# Fitting a nanobody to a cupin surface of mixed polarity

A surface that mixes aromatic rings, charged side chains and exposed backbone poses an awkward chemical problem. A binder can gain by covering the nonpolar parts, but any polar group it buries loses its water and needs a new partner. The site on this target, a cupin type-2 domain-containing protein from Bacteroidota, was such a surface, and the binder was a nanobody.

Target sequence: MENKPLDNVFDAPGWDKIKEYYETLIEKPGFRIEKIMSSGHTSPAEGWYDQNENETVILLKGHAVIEFEKDRRVEMKTGDVLTIYAHELHKVVFTSVDPECVWVAVFWN

Starting nanobody: EVQLVESGGGLVQAGGSLRLSCAASGSISSIDEIGWYRQAPGKQRVVVASINSGGYIMYSNSVKGRFTISRDNAKNTVYLQMNSLKPEDTAVYYCWLWDSDDNDYWGQGTQVTVSS

The two are predicted to dock like this:
Amino acid sequence: MENKPLDNVFDAPGWDKIKEYYETLIEKPGFRIEKIMSSGHTSPAEGWYDQNENETVILLKGHAVIEFEKDRRVEMKTGDVLTIYAHELHKVVFTSVDPECVWVAVFWN
Amino acid sequence: EVQLVESGGGLVQAGGSLRLSCAASGSISSIDEIGWYRQAPGKQRVVVASINSGGYIMYSNSVKGRFTISRDNAKNTVYLQMNSLKPEDTAVYYCWLWDSDDNDYWGQGTQVTVSS
Repeated sequence: MENKPLDNVFDAPGWDKIKEYYETLIEKPGFRIEKIMSSGHTSPAEGWYDQNENETVILLKGHAVIEFEKDRRVEMKTGDVLTIYAHELHKVVFTSVDPECVWVAVFWN
Repeated sequence: EVQLVESGGGLVQAGGSLRLSCAASGSISSIDEIGWYRQAPGKQRVVVASINSGGYIMYSNSVKGRFTISRDNAKNTVYLQMNSLKPEDTAVYYCWLWDSDDNDYWGQGTQVTVSS
């Protein structure tokens, strides 16, 4: 009988930081939970994220700025929680490098 | 070793719709991002829409609200539903895949022509 596996959201062995790191922690009908790591990564200047799901994102480490339509910017610090509803256009305009950003995102309907 | 084959392009009148498909085959590593770019005559190839490994969907400003990207992971196929087409959407549309080994793959492209 094996021990219960234990992961740590702050661990990213082998992450080369060229791209954001994404890992699905759990996925079920109607929701999923992802771990995300960012280090200076931002959204493309000409594009917007537009998800079919609602997203509640928790910033566990680092500092970030998310932009919504009409130049509305939300500054997130460690511990902040933000819910982005389905089809609410947004992009990431800043993520800290030192320390890097660690996020947990819950996608739900 | 990865091949991308687009289909669904053609000639359509303004206001019309087209659905593009891209089937990926070969020795595919984990996909970090898959999507669509387009290149109008005399212009640079630019992003249209993409899906990344976190399931995040991005649309360029020029197509938001009109185009919808989706994929069928079981078939390694990505789709682009293009509604409310405008003459400005006339371009060669390319399927694009970026794998976990940092390799880019491009399809040969499919022509979309939108007439007034």

Numbering runs sequentially along each chain and follows no antibody scheme. All structures and binding effects here were computed, not measured, and could be mistaken.

In the starting model, the nanobody's CDR2 lay along the target's strands and adjoining loops, framework residues extended the interface, and CDR1 and CDR3 met target K19. Each trial mutated the best design so far, the incumbent, and was compared with it.

## Trial 1: D to E at position 102

Binder D102, in CDR3, formed a salt bridge with target K19. With glutamate there, the complex was predicted to form less readily, and the starting design stayed the incumbent. The longer side chain lost the bridge and brought its carboxylate near target D16, probably exchanging an attraction for a repulsion.

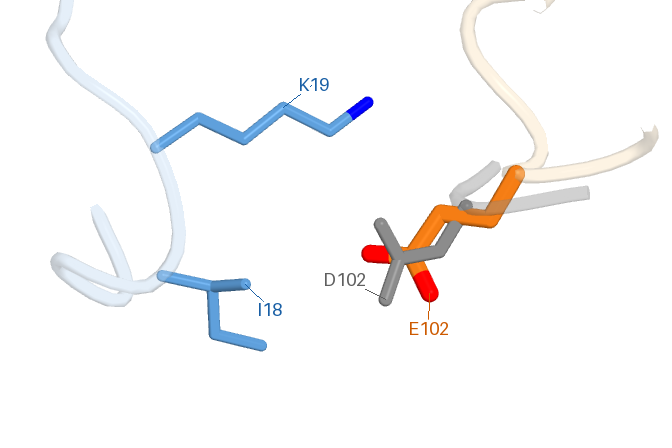
D to E at position 102 near target I18 and K19, with the old side chain gray, the new one orange and target residues blue. Here and below, any dashes link polar atoms that lie close in one sampled model; the text follows the consensus of the predictions, so the two can differ.

## Trial 2: Y to F at position 56

Binder Y56, in CDR2, nestled among target Y22, I36, Y49, Q51, E55 and F107 and hydrogen-bonded to E55. Phenylalanine made the nanobody a far poorer predicted binder than the incumbent and was dropped. The variant could not be placed reliably on the target. Since only the hydroxyl had been removed, its bond to E55 was probably essential, perhaps because a covered carboxylate needs a donor.

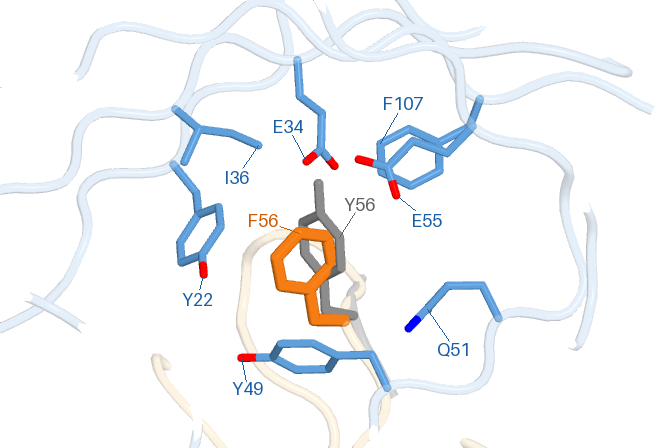
Y to F at position 56, laid onto the earlier pose, with target Y22, I36, Y49, E55 and F107.

## Trial 3: I to L at position 57

Binder I57, in CDR2, made a main-chain hydrogen bond with the backbone of target D50 and another backbone-mediated bond with Q51. Leucine improved predicted binding, and this variant became the incumbent. Both bonds persisted, so the contacts did not explain the gain. Moving the branch away from the beta carbon may have let the backbone settle more comfortably.

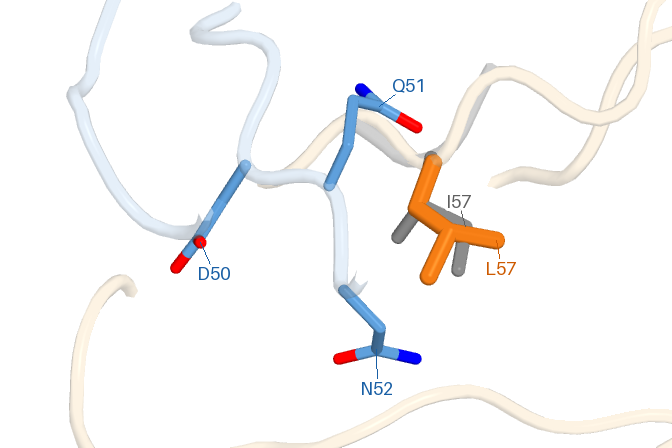
I to L at position 57, with target D50, Q51 and N52.

## Trial 4: D to E at position 102

In the new incumbent, binder D102 still paired with target K19. With glutamate on this background, the complex was predicted to form about as readily, and the mutation was not kept. E102 again gave up the bridge and approached target D16, but now also rested against I18. That nonpolar contact may have offset the electrostatic cost.

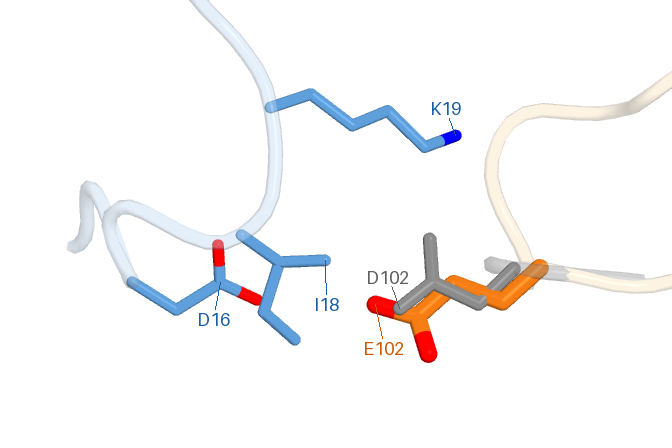
D to E at position 102, with target D16, I18 and K19.

## Trial 5: Y to F at position 56

Binder Y56, now next to L57, held the same pocket and the same bond to target E55. Relative to the incumbent, phenylalanine again gave a far poorer predicted binder and was discarded. No trustworthy arrangement of the complex emerged, reinforcing the inference that a ring without its hydroxyl was insufficient.

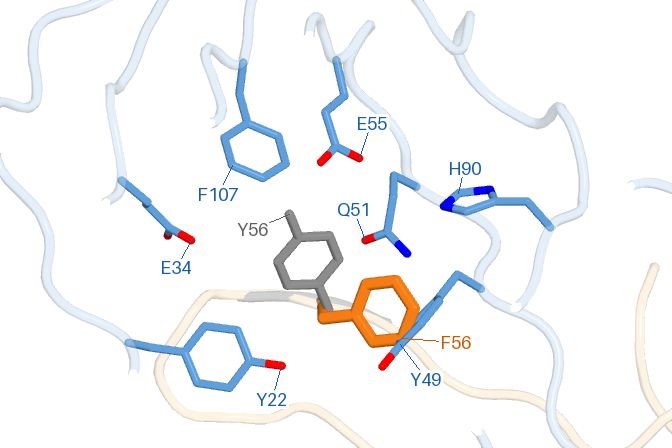
Y to F at position 56, laid onto the earlier pose, with target Y22, Y49, Q51, E55 and F107.

## Trial 6: N to F at position 52, Y to N at position 56

Binder N52, in CDR2, lay against target Y22 and hydrogen-bonded to it, while binder Y56 filled the adjacent pocket. Together the mutations greatly weakened predicted binding, and the incumbent stood. The binding mode became too uncertain to interpret. Asparagine was probably too short to replace the tyrosine, but the two effects could not be separated.

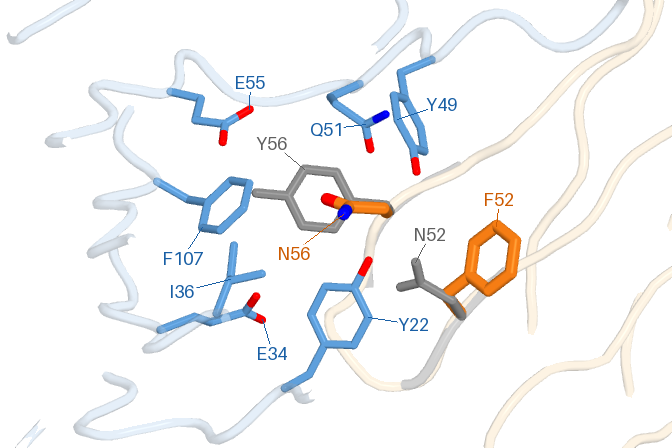
N to F at position 52 and Y to N at position 56, laid onto the earlier pose, with target Y22, Y49, E55 and F107.

## Trial 7: S to Q at position 53

Binder S53, in CDR2, only grazed target Y22. With glutamine, the complex was expected to form about as readily, so serine stayed. Q53 made fuller contact with Y22, but the benefit may have been spent on restraining a flexible side chain.

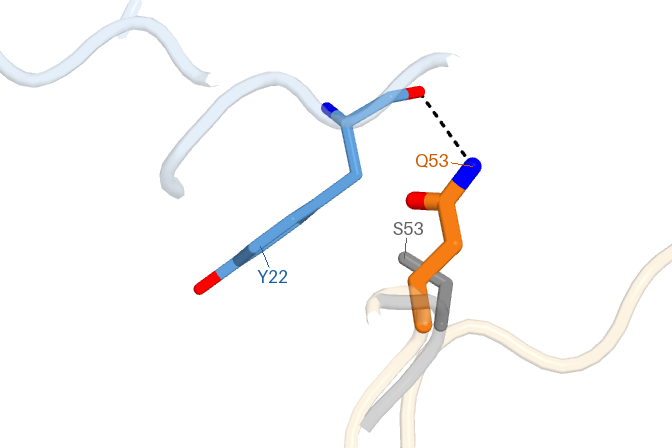
S to Q at position 53, with target Y22.

## Trial 8: S to Y at position 53

The same binder serine, at the fringe of target Y22, was changed to tyrosine. This made a poorer predicted binder than the incumbent and was not retained. Y53 leaned on Y22 as glutamine had, so the contacts gave no clear cause. A rigid ring may have been harder to accommodate there.

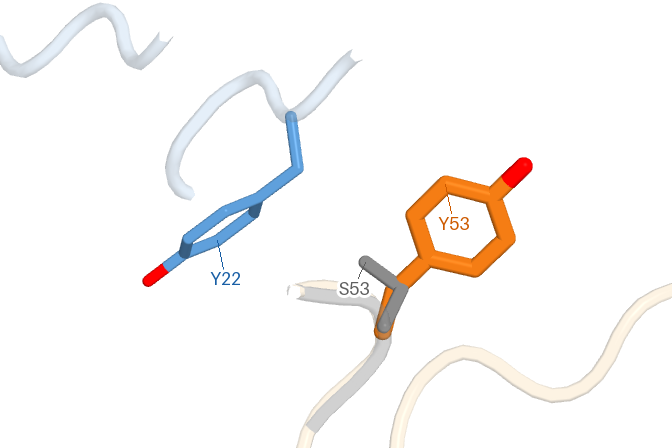
S to Y at position 53, with target Y22.

## Trial 9: M to F at position 58, D to E at position 102

Binder M58, in CDR2, covered target P44, G47 and Y49, and binder D102 bridged to target K19. The pair of mutations improved predicted binding, and both entered the incumbent.

F58 kept the methionine's partners and also reached target W48, while framework N61 of the binder gained a hydrogen bond to target E46. E102 again lay against target I18 and near D16. A flat ring plausibly suited the proline, glycine and aromatic surface. Because E102 alone had been neutral on this background, F58 was the likelier contributor, although it was never tested alone.

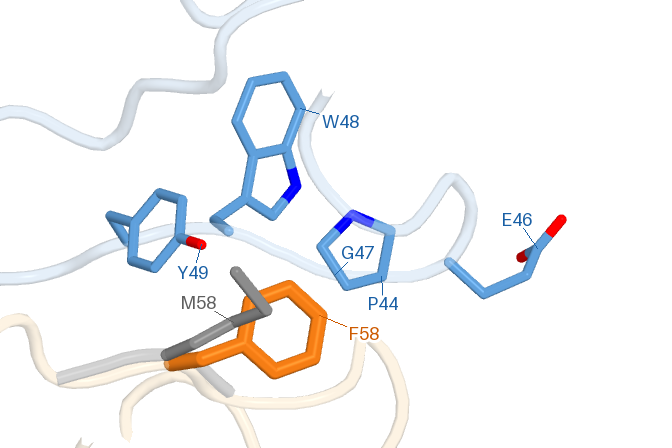
M to F at position 58, with target P44, E46, G47, W48 and Y49.

## Trial 10: Y to V at position 56, Y to K at position 59

Binder Y56 occupied its pocket, while binder Y59, also in CDR2, paired its backbone with target W48 and rested on D50. With both replaced, the complex was predicted to form far less readily, and neither mutation was kept. The model found no dependable placement. Valine offered neither the ring nor the hydroxyl, which could have sufficed to explain the loss, leaving the effect of K59 unknown.

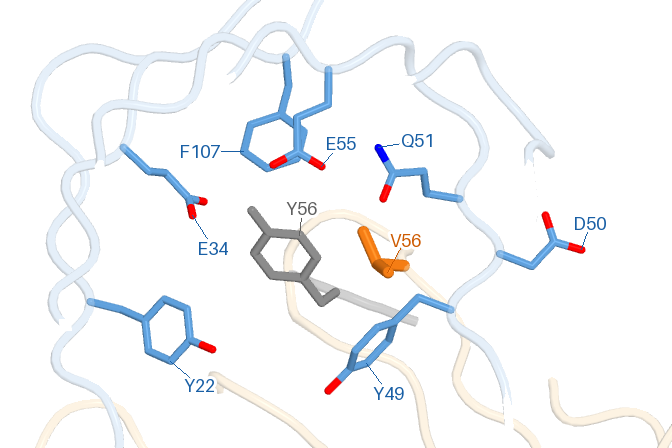
Y to V at position 56, with target Y22, Y49, Q51, E55 and F107.

## Trial 11: W to N at position 98

Binder W98, in CDR3, lay against target K19. Asparagine made the nanobody a better predicted binder than the incumbent and was carried forward. N98 hydrogen-bonded to K19. A small polar partner may have suited this loop lysine better than a bulky indole, particularly with the salt bridge from position 102 gone.

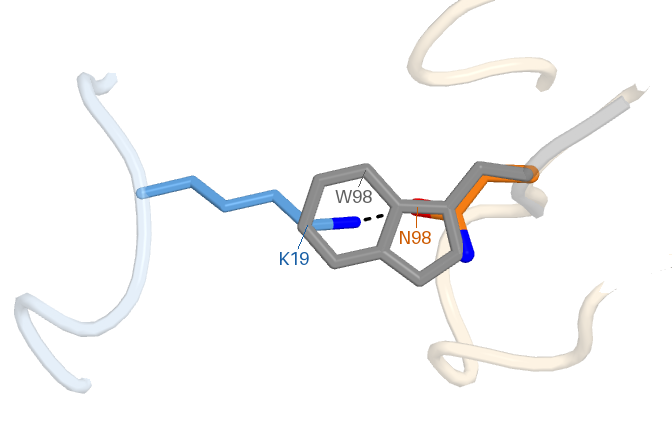
W to N at position 98, with target K19.

## Trial 12: G to Y at position 54

Binder G54, in CDR2, hydrogen-bonded through its backbone to target R32. Tyrosine sharply weakened predicted binding, so glycine remained. Y54 preserved that bond and touched target Y22, but binder N52 lost both its packing and its hydrogen bond with Y22, and binder D32 lost its packing against target K19. The added ring apparently displaced more useful neighbours.

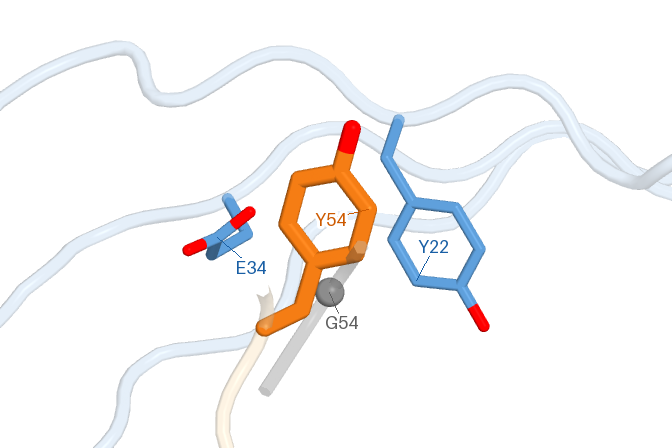
G to Y at position 54, with target Y22 and E34.

## Trial 13: D to Y at position 32, N to F at position 52

Binder D32, in CDR1, touched target K19 and formed a salt bridge with it, while binder N52 bonded to target Y22. With both made aromatic, the complex was predicted to form less readily, and the incumbent was unchanged.

Y32 contacted target K19 and Y22 and hydrogen-bonded to the backbone of E20, while F52 sat against target Y22 and Y49. The new contacts seemingly did not repay the lost salt bridge and Y22 hydrogen bond, though neither mutation could be blamed individually.

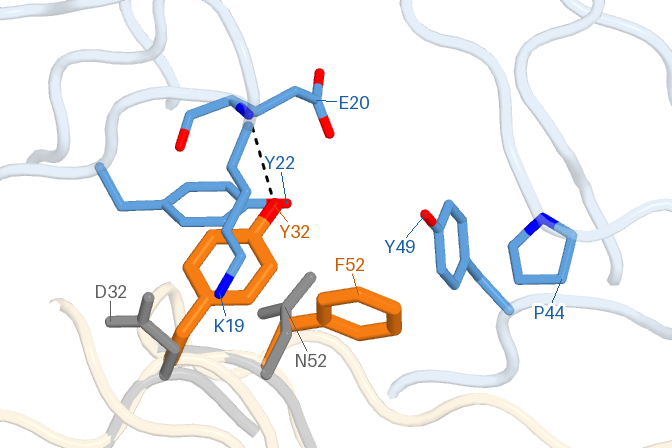
D to Y at position 32 and N to F at position 52, with target K19, E20, Y22 and Y49.

## Trial 14: Y to R at position 56, L to I at position 57

Binder Y56 filled the pocket around target E55, and binder L57 paired with the backbone of target D50. The double mutant was a far poorer predicted binder than the incumbent and was set aside.

R56 formed salt bridges with target E34 and E55 and touched Y49 and F107, but no longer packed against Y22, I36 or Q51. I57 kept the backbone bond. Charge pairing probably could not replace the ring's fit, although undoing the earlier leucine mutation may also have contributed.

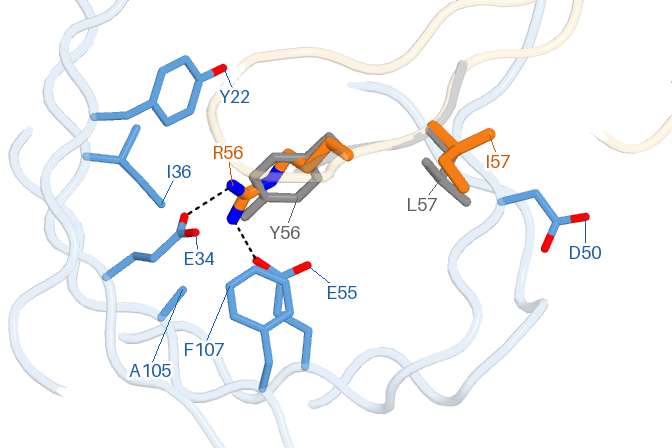
Y to R at position 56 and L to I at position 57, with target Y22, E34, I36, D50, E55 and F107.

## Trial 15: G to Y at position 55

Binder G55, in CDR2, brushed target R32 and E34. Tyrosine had essentially no effect on predicted binding and was not adopted. Y55 merely skimmed those residues and target Q51, while binder L57 gained contact with Q51. There seemed to be room for a ring but little for it to grip.

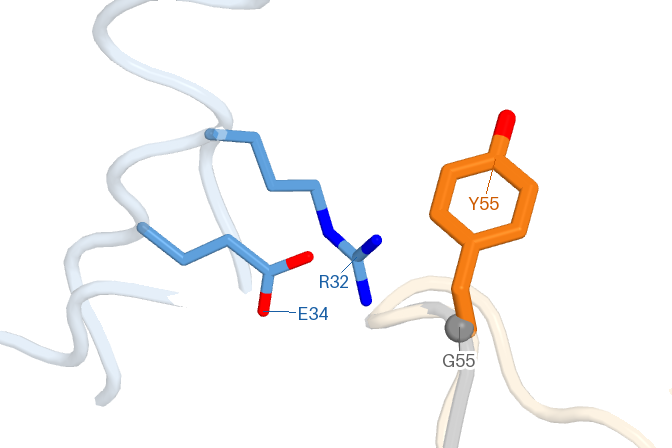
G to Y at position 55, with target R32 and E34.

## Trial 16: F to Q at position 58

Binder F58 spread across target P44, G47, W48 and Y49. With glutamine, the complex was predicted to form far less readily, so phenylalanine stayed. Q58 retained P44 and Y49 but lost G47 and W48. Together with the earlier methionine, this suggested that the patch rewarded broad nonpolar cover, which an amide could not supply.

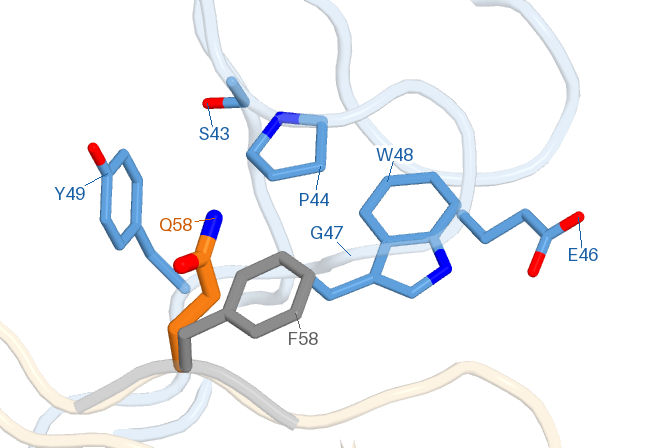
F to Q at position 58, with target P44, G47, W48 and Y49.

## Trial 17: N to Y at position 52

Binder N52 both touched and hydrogen-bonded to target Y22. Tyrosine made a far poorer predicted binder than the incumbent and was rejected. Y52 left Y22 for target Y49, and binder N61 lost its backbone pairing with target E46. The larger residue probably disturbed the seating of the interface, consistent with both unfavourable variants that contained F52.

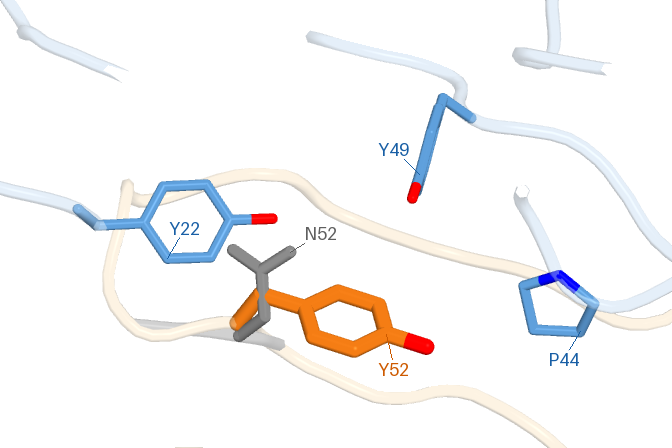
N to Y at position 52, with target Y22, P44 and Y49.

## The resulting design

The best design overall came from trial 11 and carried I to L at position 57, M to F at position 58, W to N at position 98 and D to E at position 102. It was predicted to bind far better than the starting nanobody, with a confidently modelled interface.

Final nanobody: EVQLVESGGGLVQAGGSLRLSCAASGSISSIDEIGWYRQAPGKQRVVVASINSGGYLFYSNSVKGRFTISRDNAKNTVYLQMNSLKPEDTAVYYCWLNDSDENDYWGQGTQVTVSS

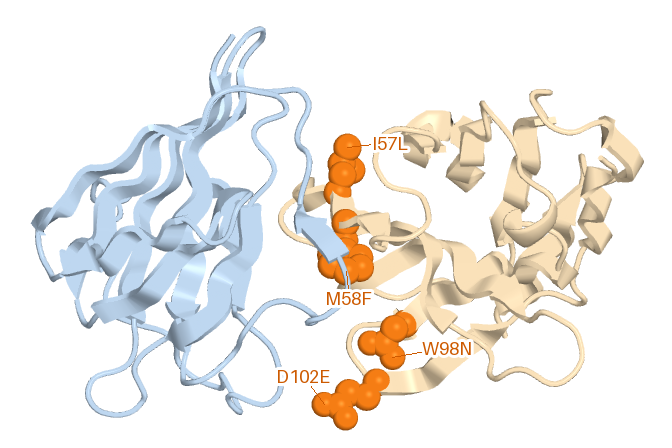
The whole final complex, with the target pale blue, the binder pale orange and side chains that differ from the start as orange spheres.

## What this target wanted from a binder

The predictions favoured an interface built on CDR2. Binder position 56 needed tyrosine, with its ring in the pocket and its hydroxyl on target E55, and every variant lacking it fared far worse. Position 58 favoured a broad nonpolar side chain over target P44, G47, W48 and Y49. Position 57 preferred leucine to isoleucine, position 52 suited a compact hydrogen-bonding residue beside target Y22, and position 54 was best left as glycine.

Backbone bonds from binder L57, Y59 and N61 to target D50, W48 and E46 supported this core in the model, as did a salt bridge from binder K64 to target E69, though positions 61 and 64 went untested. Around target K19, the favoured arrangement was binder D32 with a small polar N98, and glutamate at 102 showed no benefit alone.

The predictions argued against aromatic bulk at binder positions 52, 53 and 54, a polar amide at 58, and any of the tested substitutes for Y56. Extra contact was of little use where it displaced a well-placed polar interaction.